The target is a nucleotidyltransferase domain-containing protein from Chloroflexota.

Target sequence: MAKIGTGASATDRAVSREQLMRQVRELLRVLRSQNLEITAAYLYGSYDSGTAGPDSDIDVAVISPDLTGDRLQDRLRLTYVATRINPRFEVIGFRPEQFRDEHPLAWEVKTRGILVQ

Starting binder: NKHYTTKEKLRIVQRKHRRALRDLKIFLEKYDPGEDAEYLQDIIARIIVAQILMAVLIIKLWLNQ

Here is the predicted structure of the unmutated complex.
Amino acid sequence: MAKIGTGASATDRAVSREQLMRQVRELLRVLRSQNLEITAAYLYGSYDSGTAGPDSDIDVAVISPDLTGDRLQDRLRLTYVATRINPRFEVIGFRPEQFRDEHPLAWEVKTRGILVQ
Amino acid sequence: NKHYTTKEKLRIVQRKHRRALRDLKIFLEKYDPGEDAEYLQDIIARIIVAQILMAVLIIKLWLNQ
């Protein structure tokens, strides 16, 4: 989790993490209000790398049986909502059957991600 | 409390577009057709979504004049 702390105090980092988690929870709330059942969500990706700056993208994975399974359609739906909340969100969607270890993107999310509640 | 203007959103989406194009270039330099199709499909989706959002944001800026 070193990427957030560069150049900021520990107190500033704690506030930023709490605000980030509030924004992720708001994203999930809005998606649910639009009839998207969310079975799991993960925060992952470059968020953990030491190369992330204060304007780095925030990678989120959303698992839902209400998604189509098409990368383009699902990204468009999820990104439209995310841009209203924080345009730095990068949201990838999976149907539950797509979220299996033999799928490379799902494996990356499961192994590098933090389950969000 | 961060509020993003339409111009700020456009700048962010343009940066995402450039990153996705860079990722495509890197992928094509190292492409293995048997193993990487899922990554390619996602990179292409990132590019197309960014292009659609840039168009929407540009239209919003024009309509606000």

All structures and binding outcomes here are computed predictions, untested by experiment.

## Variant 1: K16->F

The binder swap K16->F, in helix 1, is a large predicted loss. The lysine forms a salt bridge with target E90, lies against D57 and R88, and hydrogen-bonds to the backbone of P87 and F89. Phenylalanine can make none of these polar bonds, which probably explains why the model finds no reliable pose. The start remains the incumbent, the best design so far.

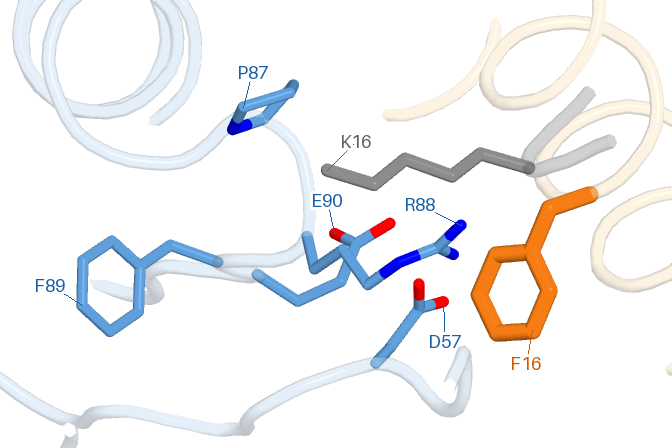
K16->F is overlaid on the earlier pose, with the old side chain gray, the new one orange, and target D57, P87, R88, F89 and E90 blue. Only one of the repeated predictions is pictured each time, with dashes for its possible hydrogen bonds; the discussion ignores those that don't recur across predictions.

## Variant 2: K16->I and L53->V

Pairing K16->I with L53->V in helix 2 comes out far behind in the prediction, with no convincing placement. Binder L53 only grazes target T79 and T83, so losing the lysine's bonds is the likelier cause, though the swaps are not separated.

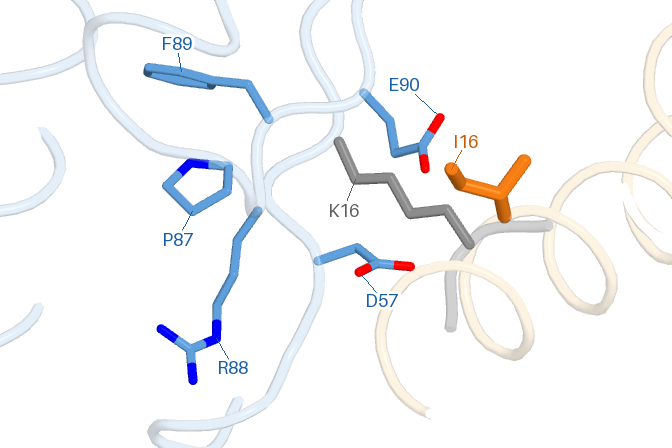
K16->I is shown with target D57, P87, R88, F89 and E90.

## Variant 3: R15->W and V49->Y

With R15->W and V49->Y, the design is much less likely to bind, by the model. In helix 1, R15 hydrogen-bonds to the backbone of target D55, while V49 in helix 2 nestles against target R75, L76 and T79. Either aromatic may be too bulky, but there is no dependable pose to inspect.

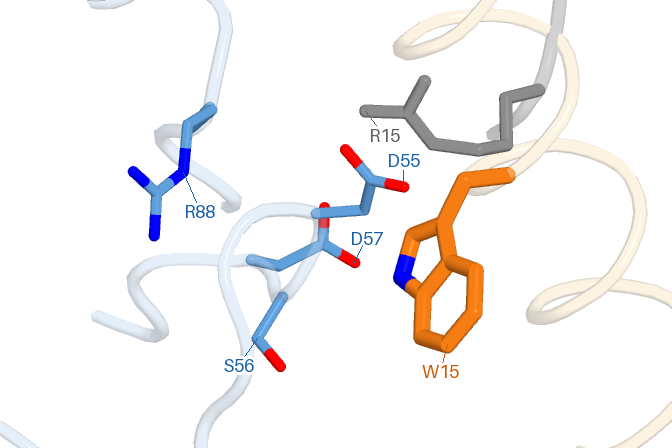
R15->W is shown beside target D55, S56, D57 and R88.

## Variant 4: K16->G

K16->G brings a large predicted loss and no settled pose. Glycine has no side chain to crowd the target, which suggests that the missing charged amine matters. It may also loosen the helix.

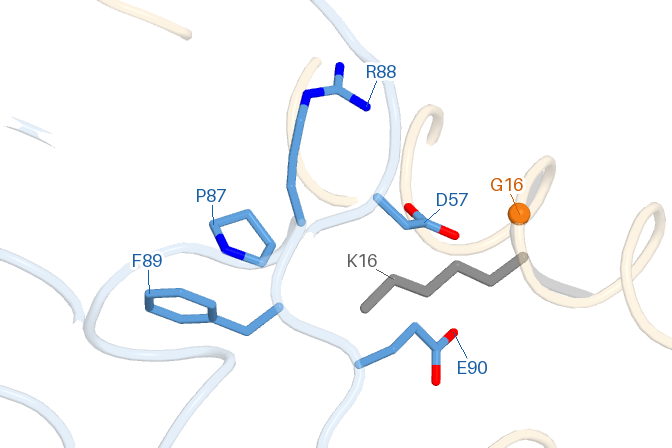
K16->G is laid onto the earlier pose near target D57, P87, F89 and E90.

## Variant 5: K16->E

Reversing the charge with K16->E puts the design far behind in the prediction. The lysine's bonds vanish, and the glutamate sits near target D57, where repulsion is likely. Binder helix 2 also loses packing against target L76 and L105.

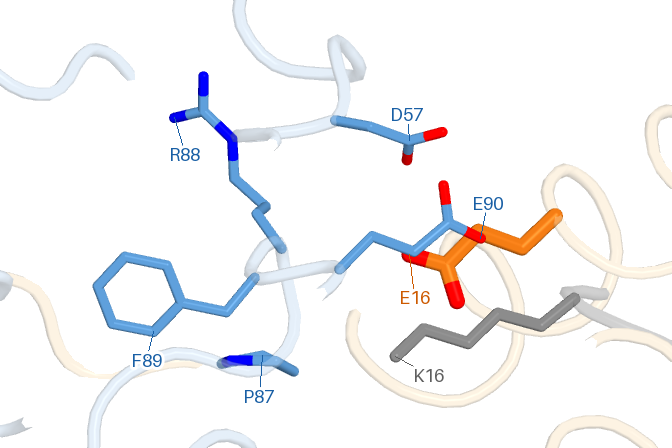
K16->E is shown among target D57, P87, R88, F89 and E90.

## Variant 6: Y4->V

Y4->V, in the binder's N-terminal loop, is a large predicted loss. Tyrosine rests on target N86 and P87 and hydrogen-bonds to N86. Valine keeps only the P87 contact, apparently lacking the reach and polar group to do more.

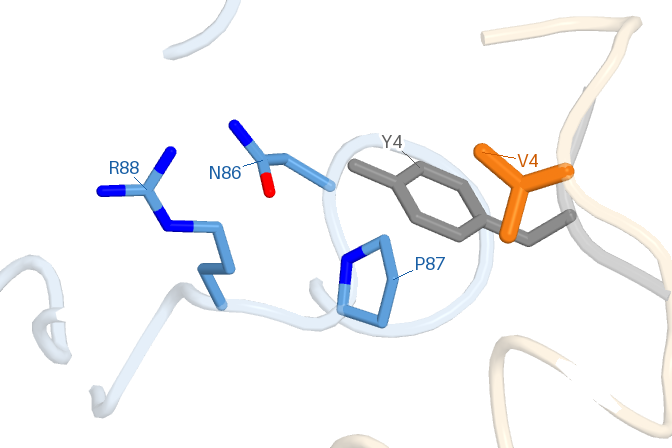
Y4->V is shown with target N86, P87 and R88.

## Variant 7: D42->E

D42->E, in helix 2, comes out ahead in the prediction. Aspartate touches target R71 and L105 but forms a salt bridge only with R75. Glutamate pairs with both arginines and trades L105 for target I92. Its extra methylene plausibly lets the same charge reach a better spot.

Elsewhere, binder Y4 gains contact with target R88 and binder Q41 with target R71, while some other packing is lost. This variant becomes the incumbent.

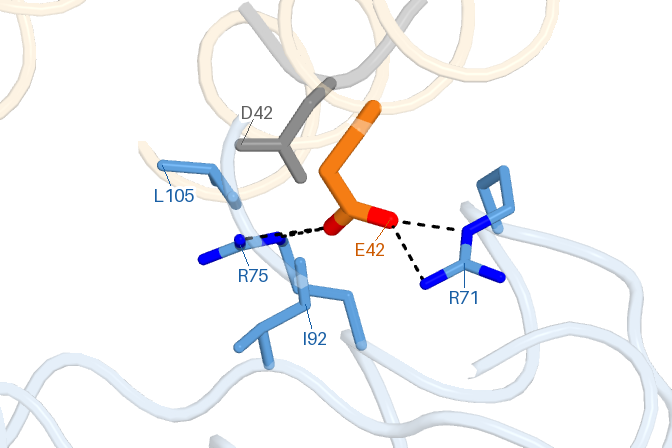
D42->E is shown with target R71, R75, I92 and L105.

## Variant 8: N1->H and Y39->N

Together, N1->H and Y39->N make binding much less likely, by the model. Binder position 1 hardly meets the target in either form. In helix 2, Y39 covers target H103, P104 and L105, whereas asparagine merely brushes L105. Losing the ring's broad surface is the more plausible cause, although neither swap is tested alone.

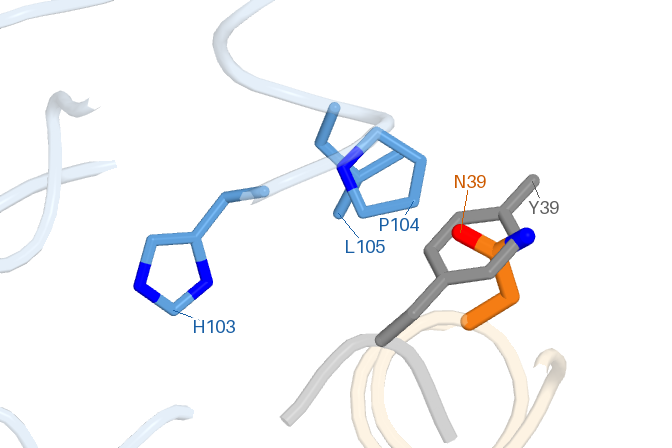
Y39->N is shown against target H103, P104 and L105.

## Variant 9: K16->M

K16->M falls far behind the incumbent in the prediction, leaving no trustworthy pose. Methionine is long and flexible like lysine, but cannot replace its salt bridges to target D57 and E90 or its hydrogen bonds to the target backbone. Shape alone appears insufficient.

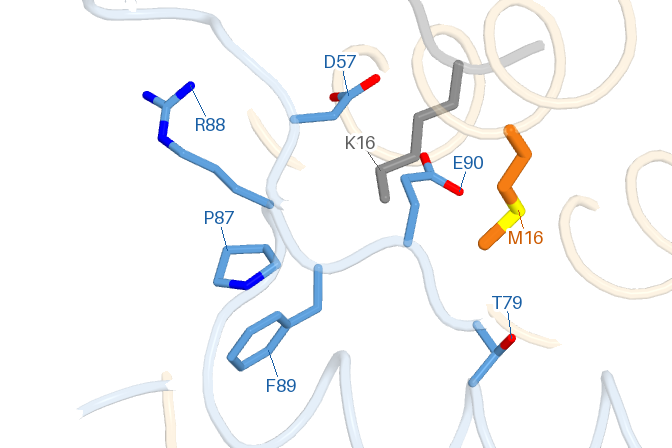
K16->M is shown with target D57, T79, P87, F89 and E90.

## Variant 10: D36->H and R46->A

Combining D36->H with R46->A yields a predicted gain. In the loop between the binder's helices, D36 has no lasting contact, whereas histidine settles against target P104. In helix 2, R46 forms a salt bridge with target E90 but also holds its positive charge close to target R75. Alanine gives up that bridge and removes the like-charge pairing while still touching R75.

The gain could reflect new packing, less repulsion or both. Both swaps join E42 in the new incumbent.

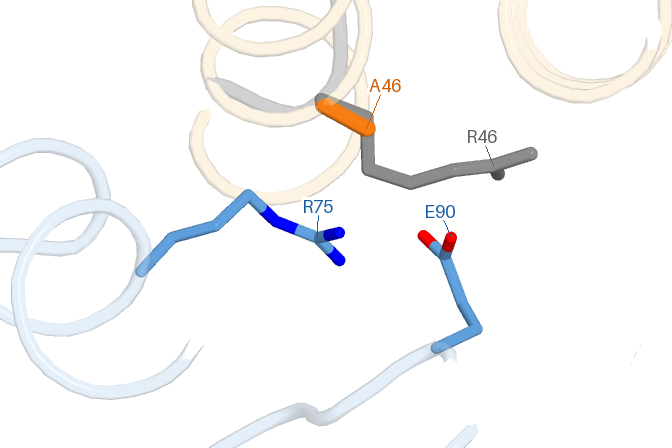
R46->A is shown with target R75 and E90.

## Variant 11: A45->M

A large predicted loss follows A45->M in helix 2. Alanine fits against target R71, L72 and R75, and methionine keeps only R71 and L72. Binder Y4, Y31 and Y39 each lose a contact too, though others form. The longer side chain may be disturbing a close fit between helix and target.

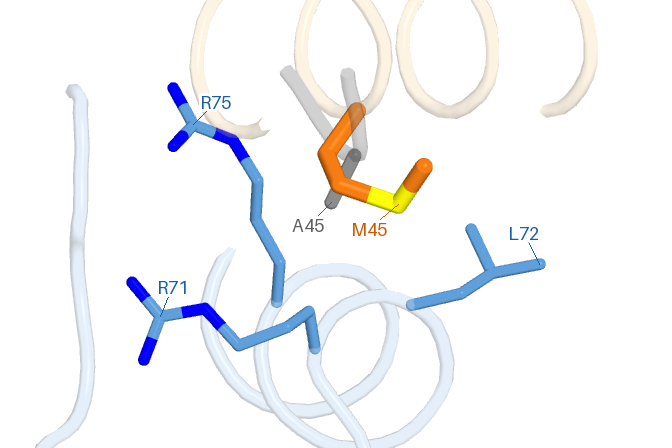
A45->M is shown among target R71, L72 and R75.

## Variant 12: E38->W and E42->Y

The helix 2 swaps E38->W and E42->Y leave the design much less likely to bind, by the model, and without a credible pose. Binder E38 only skims the target, but E42 pairs with target R71 and R75. Lost salt bridges and added bulk could both contribute.

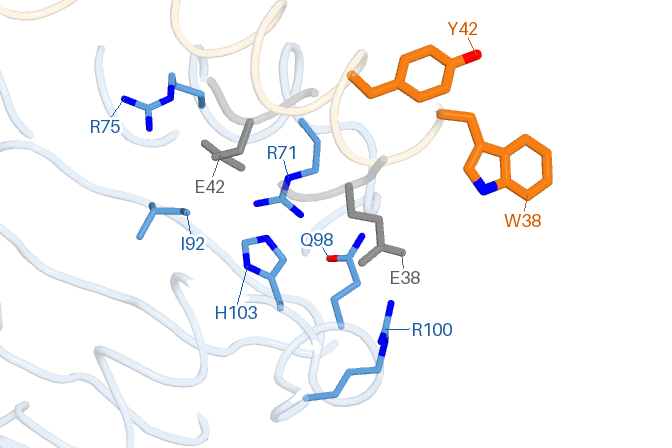
E38->W and E42->Y are overlaid on the earlier pose near target R71, R75, I92, Q98 and H103.

## Variant 13: Q41->R and L53->H

Q41->R with L53->H, both in helix 2, comes out about level in the prediction. Arginine touches target R71 as glutamine does, and histidine makes firmer contact with target T83. Meanwhile, binder K16 loses its salt bridge to target D57 and changes a backbone partner. These effects may cancel, and neither swap is kept.

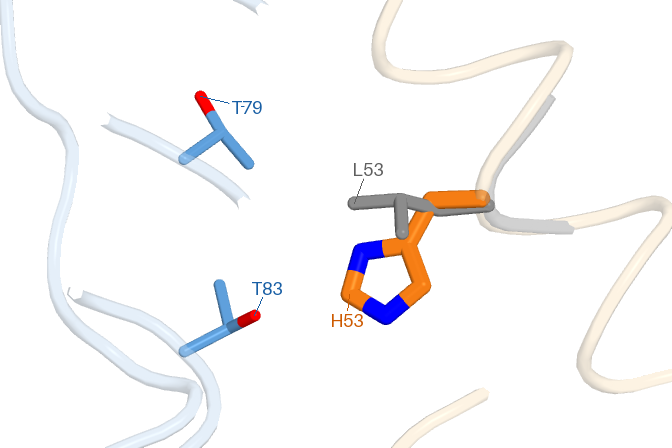
L53->H is shown beside target T79 and T83.

## Variant 14: N1->R

N1->R makes essentially no predicted difference. The binder's terminal asparagine scarcely reaches target Q19 and Q23, and arginine finds no steady partner, so this position seems to contribute little. A salt bridge appears between binder E38 and target R71, but the incumbent stays.

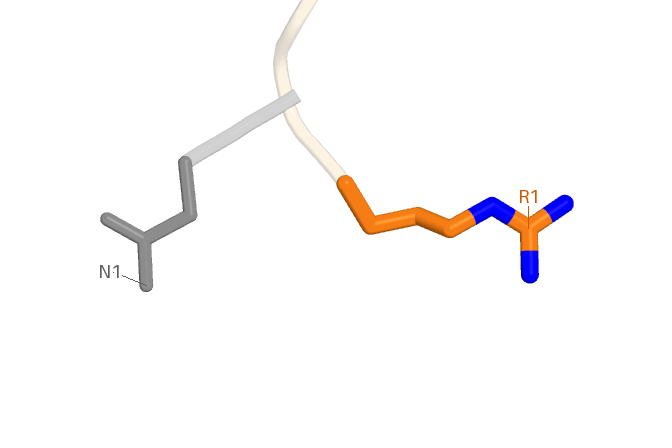
N1->R is shown with the old binder laid onto the new pose and no target residue near enough to draw.

## Variant 15: I12->V and A45->L

The variant carrying I12->V and A45->L lands far behind in the prediction. In helix 1, valine retains isoleucine's contacts with target P87 and R88. Leucine at 45 loses target R75, the binder shifts, and its Q41 and A46 lose their packing. The parallel with A45->M points to excess bulk at 45, although I12->V may share the blame.

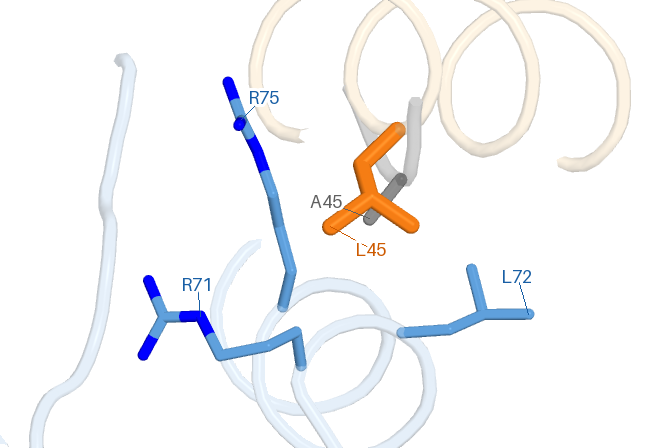
A45->L is shown with target R71, L72 and R75.

## Variant 16: K16->Y

By the model, K16->Y is far less likely to bind, and no clear pose emerges. The incumbent's lysine bridges target D57 and E90 and bonds to the backbone of R88 and F89. Tyrosine can donate a hydrogen bond, but a neutral hydroxyl on a rigid ring seems a poor substitute for that amine.

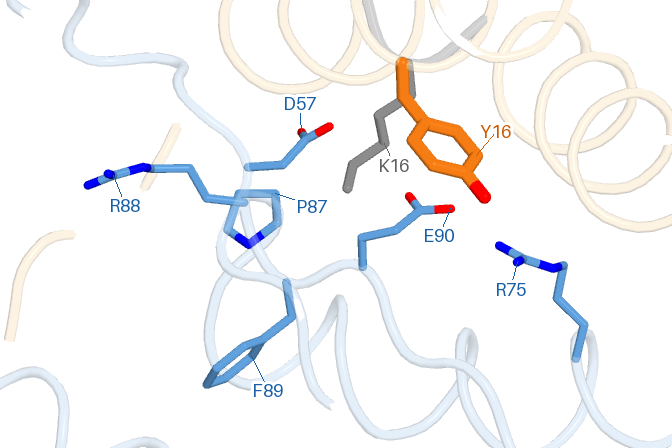
K16->Y is laid onto the earlier pose among target D57, R75, R88, F89 and E90.

## Variant 17: E38->K

E38->K produces a large predicted loss. Glutamate lies at the fringe of target R71, Q98 and H103, while lysine leans on H103. Elsewhere, binder R19 loses its salt bridge to target D59, binder Y31 leaves target P104, and binder R15 nears the like-charged target R88. The local contacts do not explain so large a loss, though reversing a charge near R71 may unsettle the wider interface.

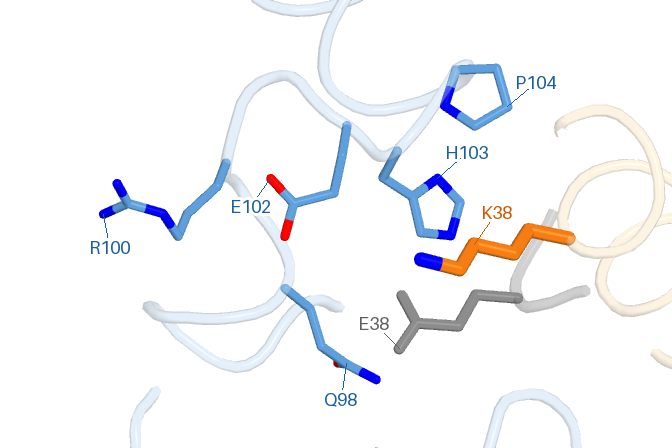
E38->K is shown with target Q98, R100, E102, H103 and P104.

## The resulting design

The best design is variant 10, which carries D36->H, D42->E and R46->A and comes out far ahead of the start in the prediction, with a confidently modelled interface.

Final binder: NKHYTTKEKLRIVQRKHRRALRDLKIFLEKYDPGEHAEYLQEIIAAIIVAQILMAVLIIKLWLNQ

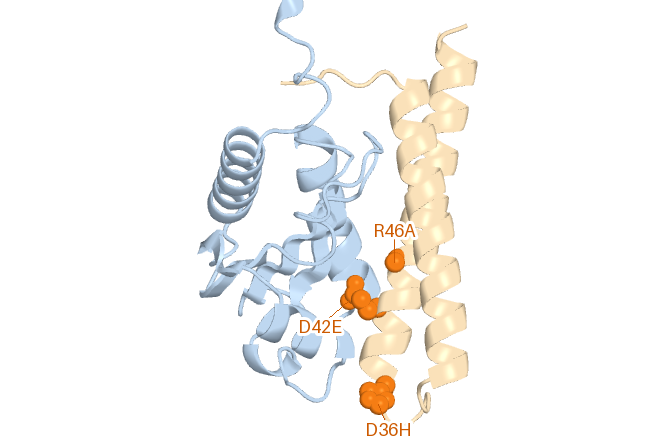
The whole final complex shows the target in pale blue and the binder in pale orange, with side chains that differ from the start as orange spheres.

## What this target wants

On binder helix 1, the predictions favor lysine at 16, placed between target D57 and E90 and bonded to the nearby backbone. Aromatic, aliphatic, acidic and glycine replacements all fare much worse. Binder R15 and R19 add salt bridges to the target's acidic D55, D57 and D59, while binder Y4, K9 and I12 gather around target P87. Tyrosine is strongly preferred to valine at 4.

On helix 2, they favor glutamate at 42 to reach both target R71 and R75, and a small alanine at 45. Binder I48 and V49 supply nonpolar packing on target L72 and L76, and the ring of binder Y39 appears to suit target H103, P104 and L105. Histidine at 36 and alanine at 46 are supported as a pair, while positions 1, 41 and 53 tolerate some change without benefit.

The predictions argue against removing the positive charge at binder position 16, adding bulk at 45 or placing lysine at 38. On the weaker evidence of paired swaps, they also discourage shrinking Y39 or introducing large aromatics at 15, 38, 42 and 49.